Biochemist: The target is a CoA-binding domain protein from Gloeothece verrucosa: MISSNESIKSILKLAKTIALVGYSDQPTRPSYQIGQFLREKGYVVYPVNPTISEIDGQRCYSSLSEIPKAIDLVNVFRRGEYLPEIVEECIKLKIKIIWLQLGIFNEQAQQKAIDAGIQVIVNRCIRTELMRS

The starting minibinder is: NEEESEEERREREFELMELIMEEVHLRESLSPEQRRELQDLYLAYDEGEMTFEEYLRRMRRAIRRQNGELYREFKRLVREYQ

Folding the sequences together gives this model.
């Protein structure tokens, strides 16, 4: 489990590519608003949602493994029961940072990620943390 | 001043949701079970299970039951952002 406010600021400064798992195509949803905010701040955002093919005319990927670029940070906006699958994929892809949005946790999956050397941010809104920077 | 656009209204509603959830996250007097109930409502809204108005109504009801201090803060936030 991570981490100090200083570590979070460093993570956000260094990251360039973000995969947002659970990105909604509905403009009123928090996951959509967060995705749009990250793009406005200059991040390259890859939406991942197996039920959606496109968001605002851009490809939405069905899984992390389909993204053709290295991902600096995986931002998760899915319920905790989906975390075991997401963590397994992150380990296989050698993802270094997983960010779990507000209300998203699964202690066993989180510990598995930590044991594999992944930095895990839990129950924090990435938009709120960027506004504090 | 022109009337608020639909996009501006969505941003204000999103900001209100974020402020409420930050209070839920930081409120030490909530039990983990109470906090989880409120977080589940937020996620249910994100998943399309209810309208914004219904989300606020359910959050209000749950918060009022759970914690009087949080309820007072919730009411203040709703008033300021609507």
């Amino acid at each position: 489990m991570i981490s100090s406010n200083e570590s979070i600021k460093s993570i956000l400064k260094l990251a360039k590519t973000i995969a947002l798992v659970g990105y909604s195509d509905q403009p009123t949803r928090p996951s959509y608003q967060i995705g749009q905010f990250l793009r406005e701040k200059g991040y390259v955002v890859y939406p991942v949602n197996p039920t959606i093919s496109e968001i605002d005319g851009q490809r939405c990927y069905s899984s992390l493994s389909e993204i053709p670029k290295a991902i600096d940070l995986v931002n998760v906006f899915r319920r905790g029961e989906y975390l075991p699958e997401i963590v397994e994929e992150c380990i296989k892809l050698k993802i270094k940072i997983i960010w779990l949005q507000l209300g998203i946790f699964n202690e066993q999956a989180q510990q598995k990620a930590i044991d594999a050397g992944i930095q895990v941010i839990v129950n924090r809104c990435i938009r709120t943390e960027l506004m504090r920077s | 001043n022109e009337e608020e656009s639909e996009e501006e209204r969505r941003e204000r509603e999103f900001e209100l949701m974020e402020l409420i959830m930050e209070e839920v996250h930081l409120r030490e007097s909530l039990s983990p079970e109470q906090r989880r109930e409120l977080q589940d409502l937020y996620l249910a809204y994100d998943e399309g299970e209810m309208t914004f108005e219904e989300y606020l109504r359910r959050m209000r009801r749950a918060i009022r039951r759970q914690n009087g201090e949080l309820y007072r803060e919730f009411k203040r936030l709703v008033r300021e952002y609507q």

Structural biologist: All structures and binding effects here are model predictions, so experiments might show something different.

Biochemist: Would the binder mutation E15F help or hurt the interaction with the target?

Structural biologist: Hurt, according to the prediction. It replaces an acidic side chain in helix 1 with an aromatic ring. Neither version is placed reliably on the target, so contacts cannot explain the decline. The starting design remains our reference, the best so far, on which each candidate is built.

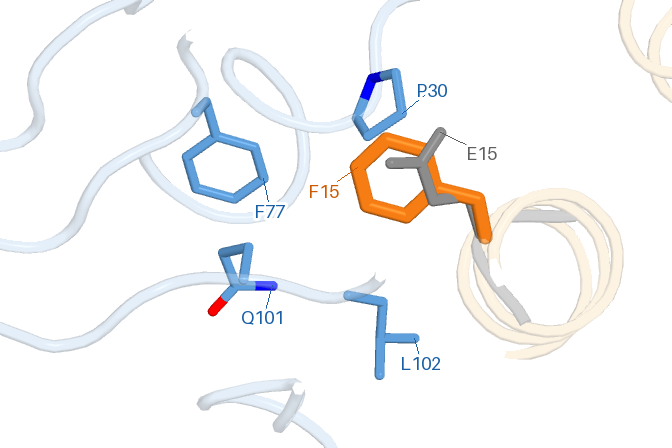
E15F near target P30, F77, Q101 and L102, with the old binder laid onto the new pose, the old side chain gray, the new one orange and target residues blue. Here and below, any dashes link polar atoms that lie close in one sampled model; the description keeps to bonds found in a majority of the models.

Biochemist: Would E22D hurt how this binder sticks to the target?

Structural biologist: Yes, it's predicted to hurt. Aspartate keeps the charge but is shorter and generally less comfortable in a helix. That might matter in helix 1, though there is no dependable complex to check.

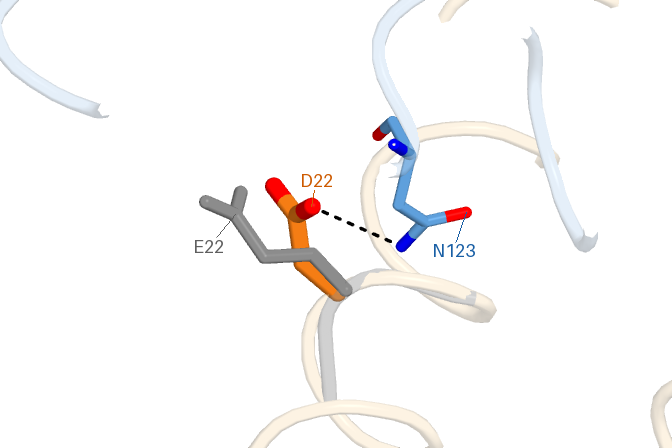
E22D near target N123, with the old binder overlaid on the new pose.

Biochemist: Is Y45S a gain-of-affinity mutation?

Structural biologist: No, it reduces predicted affinity. Helix 2 gives up a broad aromatic surface for a small polar group. With the docking uncertain before and after, I can't assign a lost contact.

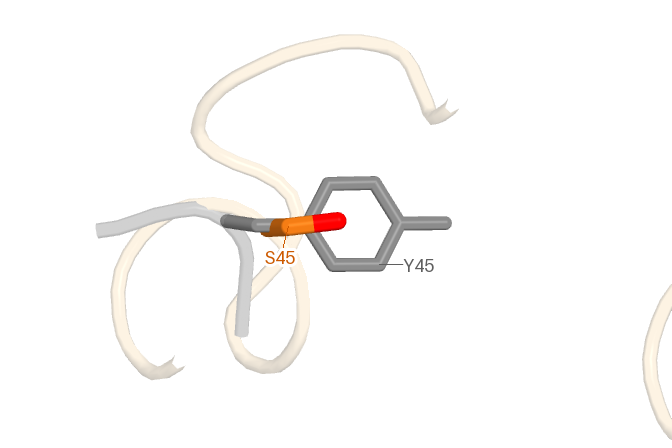
Y45S with the old binder overlaid on the new pose and no target residue close enough to draw.

Biochemist: If you tried F14V, what would you anticipate for binding?

Structural biologist: A predicted decline. Valine is still hydrophobic, but smaller and less suited to a helix. Either could count against it in helix 1, although neither binder has a trustworthy placement.

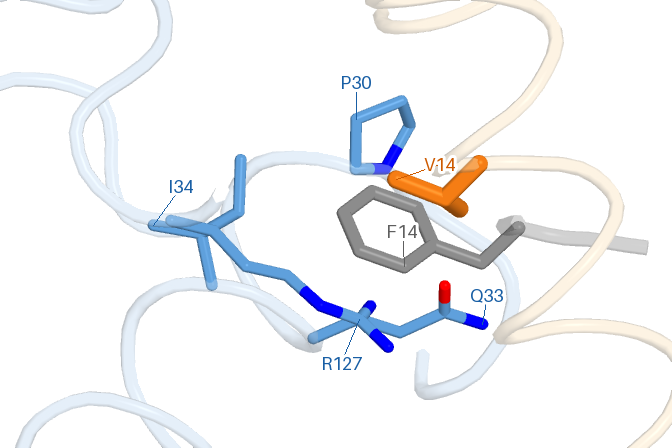
F14V with target P30, Q33, I34 and R127.

Biochemist: Is this binder improved by E15M?

Structural biologist: It appears not; modelled binding worsens. Flexible methionine and rigid phenylalanine both fall short of glutamate, which may mean that position 15 prefers a charged or polar residue. The poses are too uncertain to say why.

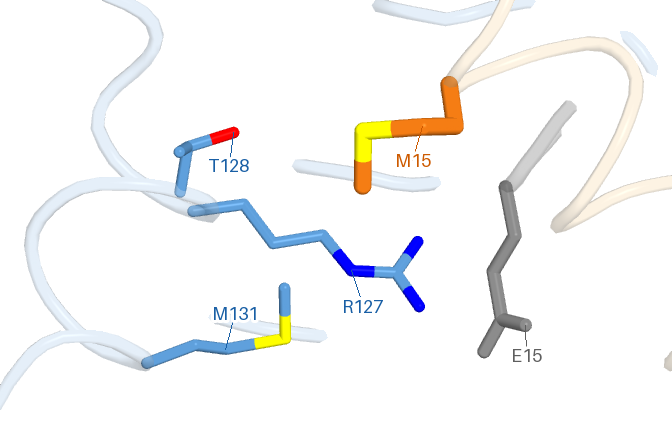
E15M with target R127, T128 and M131.

Biochemist: Would Y42L help or hurt the interaction?

Structural biologist: Neither, really, in the prediction. Leucine keeps hydrophobic bulk in helix 2 without the ring or hydroxyl. The binder still finds no definite position, and the reference keeps tyrosine.

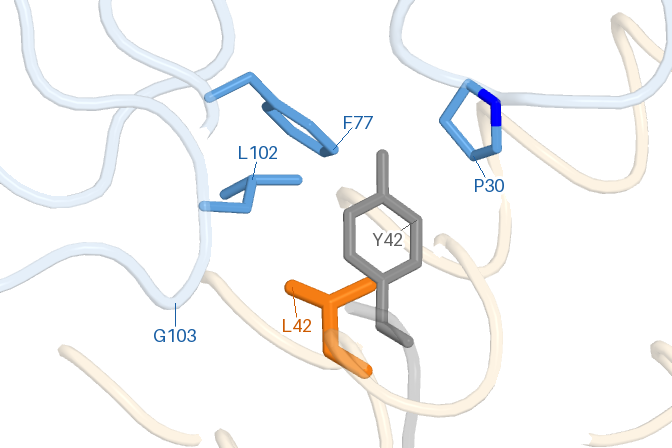
Y42L with target P30, F77, L102 and G103.

Biochemist: Would D46I weaken the binder's hold?

Structural biologist: Yes, it's expected to. Isoleucine removes a charge and the option of side-chain hydrogen bonds from this spot in helix 2. Any partners are unclear, since both complexes are uncertain.

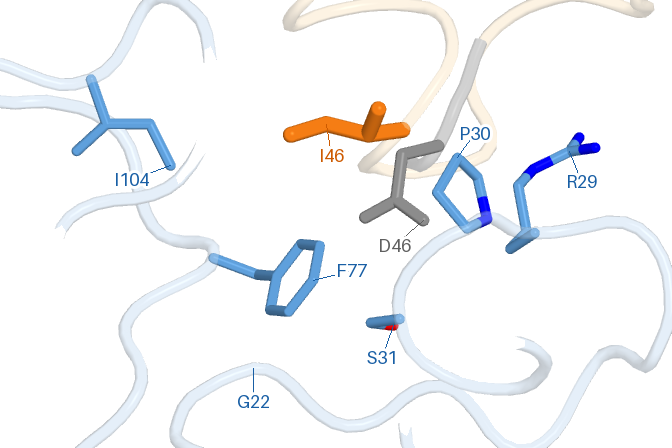
D46I with target G22, R29, P30, S31, F77 and I104.

Biochemist: Does M17W gain any affinity?

Structural biologist: No, computed affinity is about unchanged. Tryptophan adds a large ring system to helix 1 without settling where the binder sits, so methionine stays.

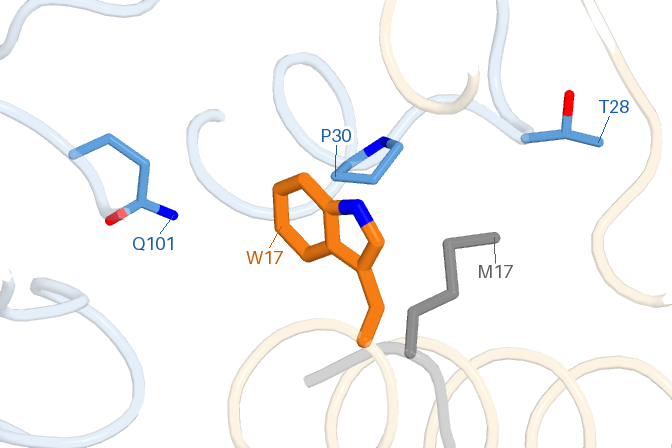
M17W with target T28, P30 and Q101.

Biochemist: What would you anticipate from E47Y?

Structural biologist: A decline in predicted binding. Helix 2 trades a negative charge for a neutral aromatic group. The charge may be useful, but neither pose is firm enough to show it.

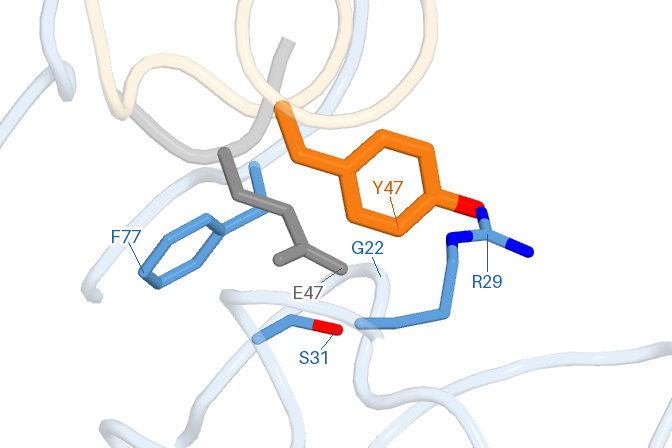
E47Y near target G22, R29, S31 and F77, with the old binder overlaid on the new pose.

Biochemist: Is the binder improved by D46A?

Structural biologist: It appears not; computed binding worsens, and the docking stays unresolved. Since small alanine and bulky isoleucine both lose, I infer that aspartate's polar chemistry matters more than size alone. The reference is still the starting design.

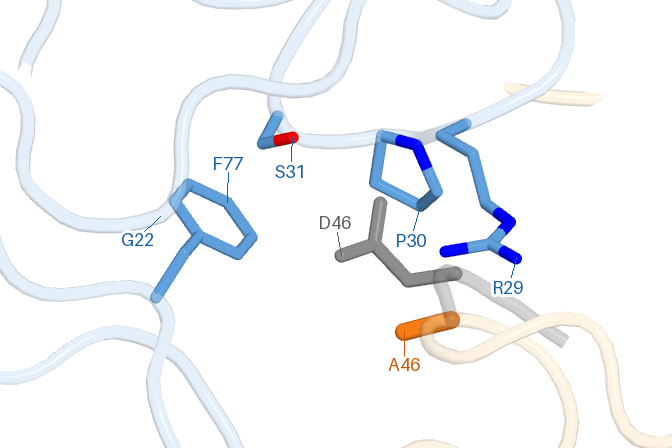
D46A with target G22, R29, P30, S31 and F77.

Biochemist: Would E13M help or hurt?

Structural biologist: Help, by the prediction, and the binder now takes a credible position on the target. Yet M13, in helix 1, makes no consistent contact there. Removing a charge from this glutamate-rich helix might help indirectly, but that is conjecture. This candidate becomes the reference.

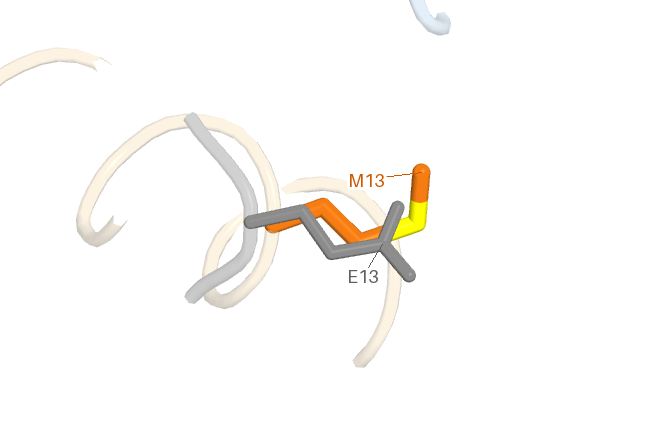
E13M, with no target residue close enough to draw.

Biochemist: With E13M carried forward, would M17Y hurt how the binder sticks?

Structural biologist: Yes, it's predicted to hurt badly. In the reference, binder M17 rests against target P30; with tyrosine, the complex loses its reliable arrangement. A flexible chain may fit against that proline better. Tryptophan is about neutral in the starting design, but that has no settled pose to lose. M17 stays.

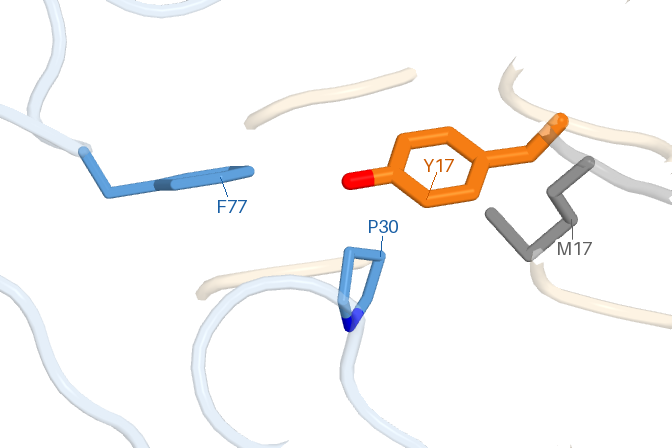
M17Y with target P30 and F77.

Biochemist: Is F14V a gain-of-affinity mutation in this reference?

Structural biologist: No, it again lowers predicted affinity. Binder F14 lies against target P30, Q33, I34 and R127, whereas valine reaches only Q33. Elsewhere in helix 1, binder R10 loses target P27, and binder M17 loses target P30. I infer that the large ring both fills its own site and helps seat the helix. The reference keeps it.

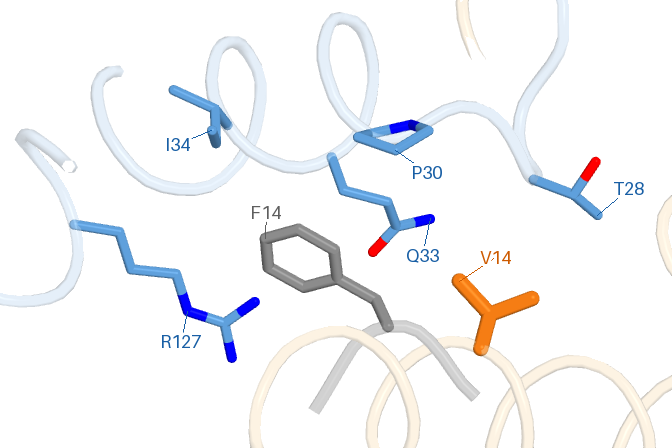
F14V with target T28, P30, Q33, I34 and R127.

Biochemist: If you tried Y71F, what outcome would you anticipate?

Structural biologist: An improvement in modelled binding. The mutation removes a hydroxyl in helix 4, where neither ring touches the target consistently. The contacts don't explain the gain, though an effect on the binder's own packing is possible. Y71F joins E13M in the reference.

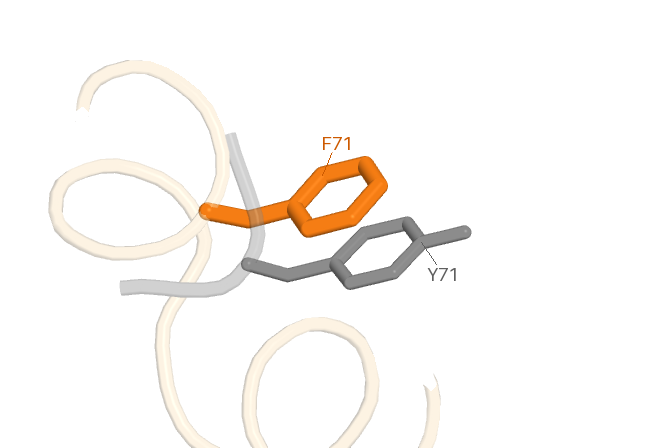
Y71F, with no target residue close enough to draw.

Biochemist: Is that binder improved by L43F?

Structural biologist: It appears not; predicted binding becomes far worse. Binder L43, in helix 2, nestles against target F77, G103 and I104, and with phenylalanine the binder can no longer be placed with confidence. Both side chains are hydrophobic, so the likely problem is shape: a wider, flatter ring may not fit against those loops. Leucine stays.

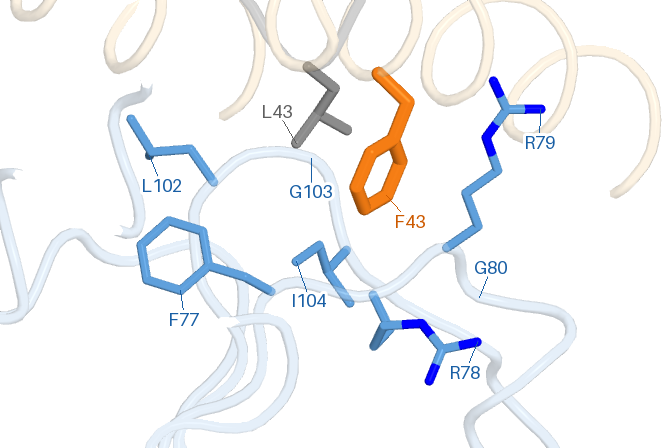
L43F with target residues including F77, R79, L102, G103 and I104.

Biochemist: Would R10Y help or hurt the interaction?

Structural biologist: Help, and by a large predicted margin. Binder R10, in helix 1, touches the target's loop residues P27 and T28, and tyrosine keeps the same partners. A flat ring may cover proline and threonine better than a mobile, charged arginine does, though the unchanged partners don't establish that. This candidate becomes the reference.

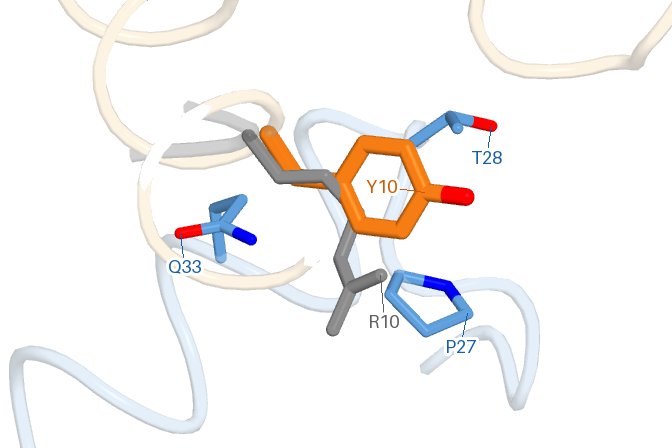
R10Y with target P27, T28 and Q33.

Biochemist: Which design is best overall?

Structural biologist: The one carrying R10Y, E13M and Y71F. It is predicted to bind far better than the start, with a confidently modelled interface. Its sequence is: NEEESEEERYERMFELMELIMEEVHLRESLSPEQRRELQDLYLAYDEGEMTFEEYLRRMRRAIRRQNGELFREFKRLVREYQ

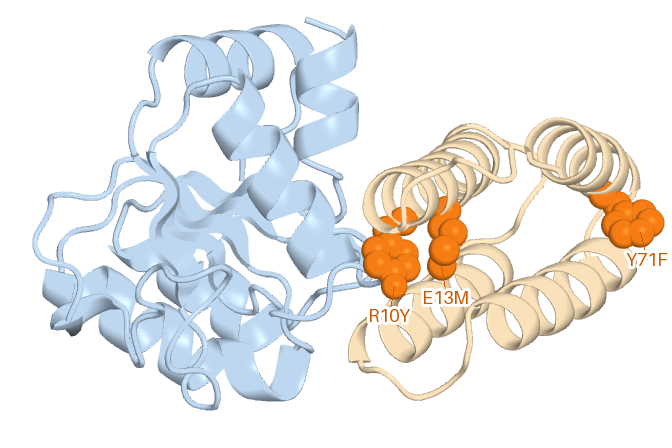
The whole final complex, with the target pale blue, the binder pale orange and the side chains changed by R10Y, E13M and Y71F as orange spheres.

Biochemist: What does this target want from a binder?

Structural biologist: The predictions favor aromatic and hydrophobic side chains along helix 1, facing the target's stretch from P27 to I34. Binder Y10 covers target P27 and T28, and binder M13 also reaches T28 in the final complex. Position 14 favors phenylalanine against target P30, Q33, I34 and R127, and position 17 favors methionine beside P30.

Helix 2 combines close packing with polar contacts. Binder L43 fits against target F77, R79, G103 and I104. Binder Y45 lies on target T28 and P30 and hydrogen-bonds to the T28 backbone. Binder D46 hydrogen-bonds to the side chain and backbone of target S31, and through its own backbone to target R29, while binder E47 forms a salt bridge with target R79. In hindsight, these contacts may explain the losses at positions 45 to 47, although those candidates have uncertain poses.

Other preferences are less clear. Binder Y42 meets target P30, F77 and L102, yet leucine does about as well in the starting design. Binder M21 touches target L102, binder R36 touches target F105, and binder Q39 hydrogen-bonds to target N123, but no candidate varies them. Also untested is binder E11, whose charge sits close to the like charge of target E40.

Overall, the predictions favor rings at 10, 14 and 45, methionines at 13 and 17, leucine at 43, acids at 46 and 47, and phenylalanine at 71 despite its lack of steady contact. They argue against replacing E15 with a hydrophobic residue, shortening E22, shrinking F14 or Y45, removing the acids at 46 and 47, and especially putting tyrosine at 17 or phenylalanine at 43.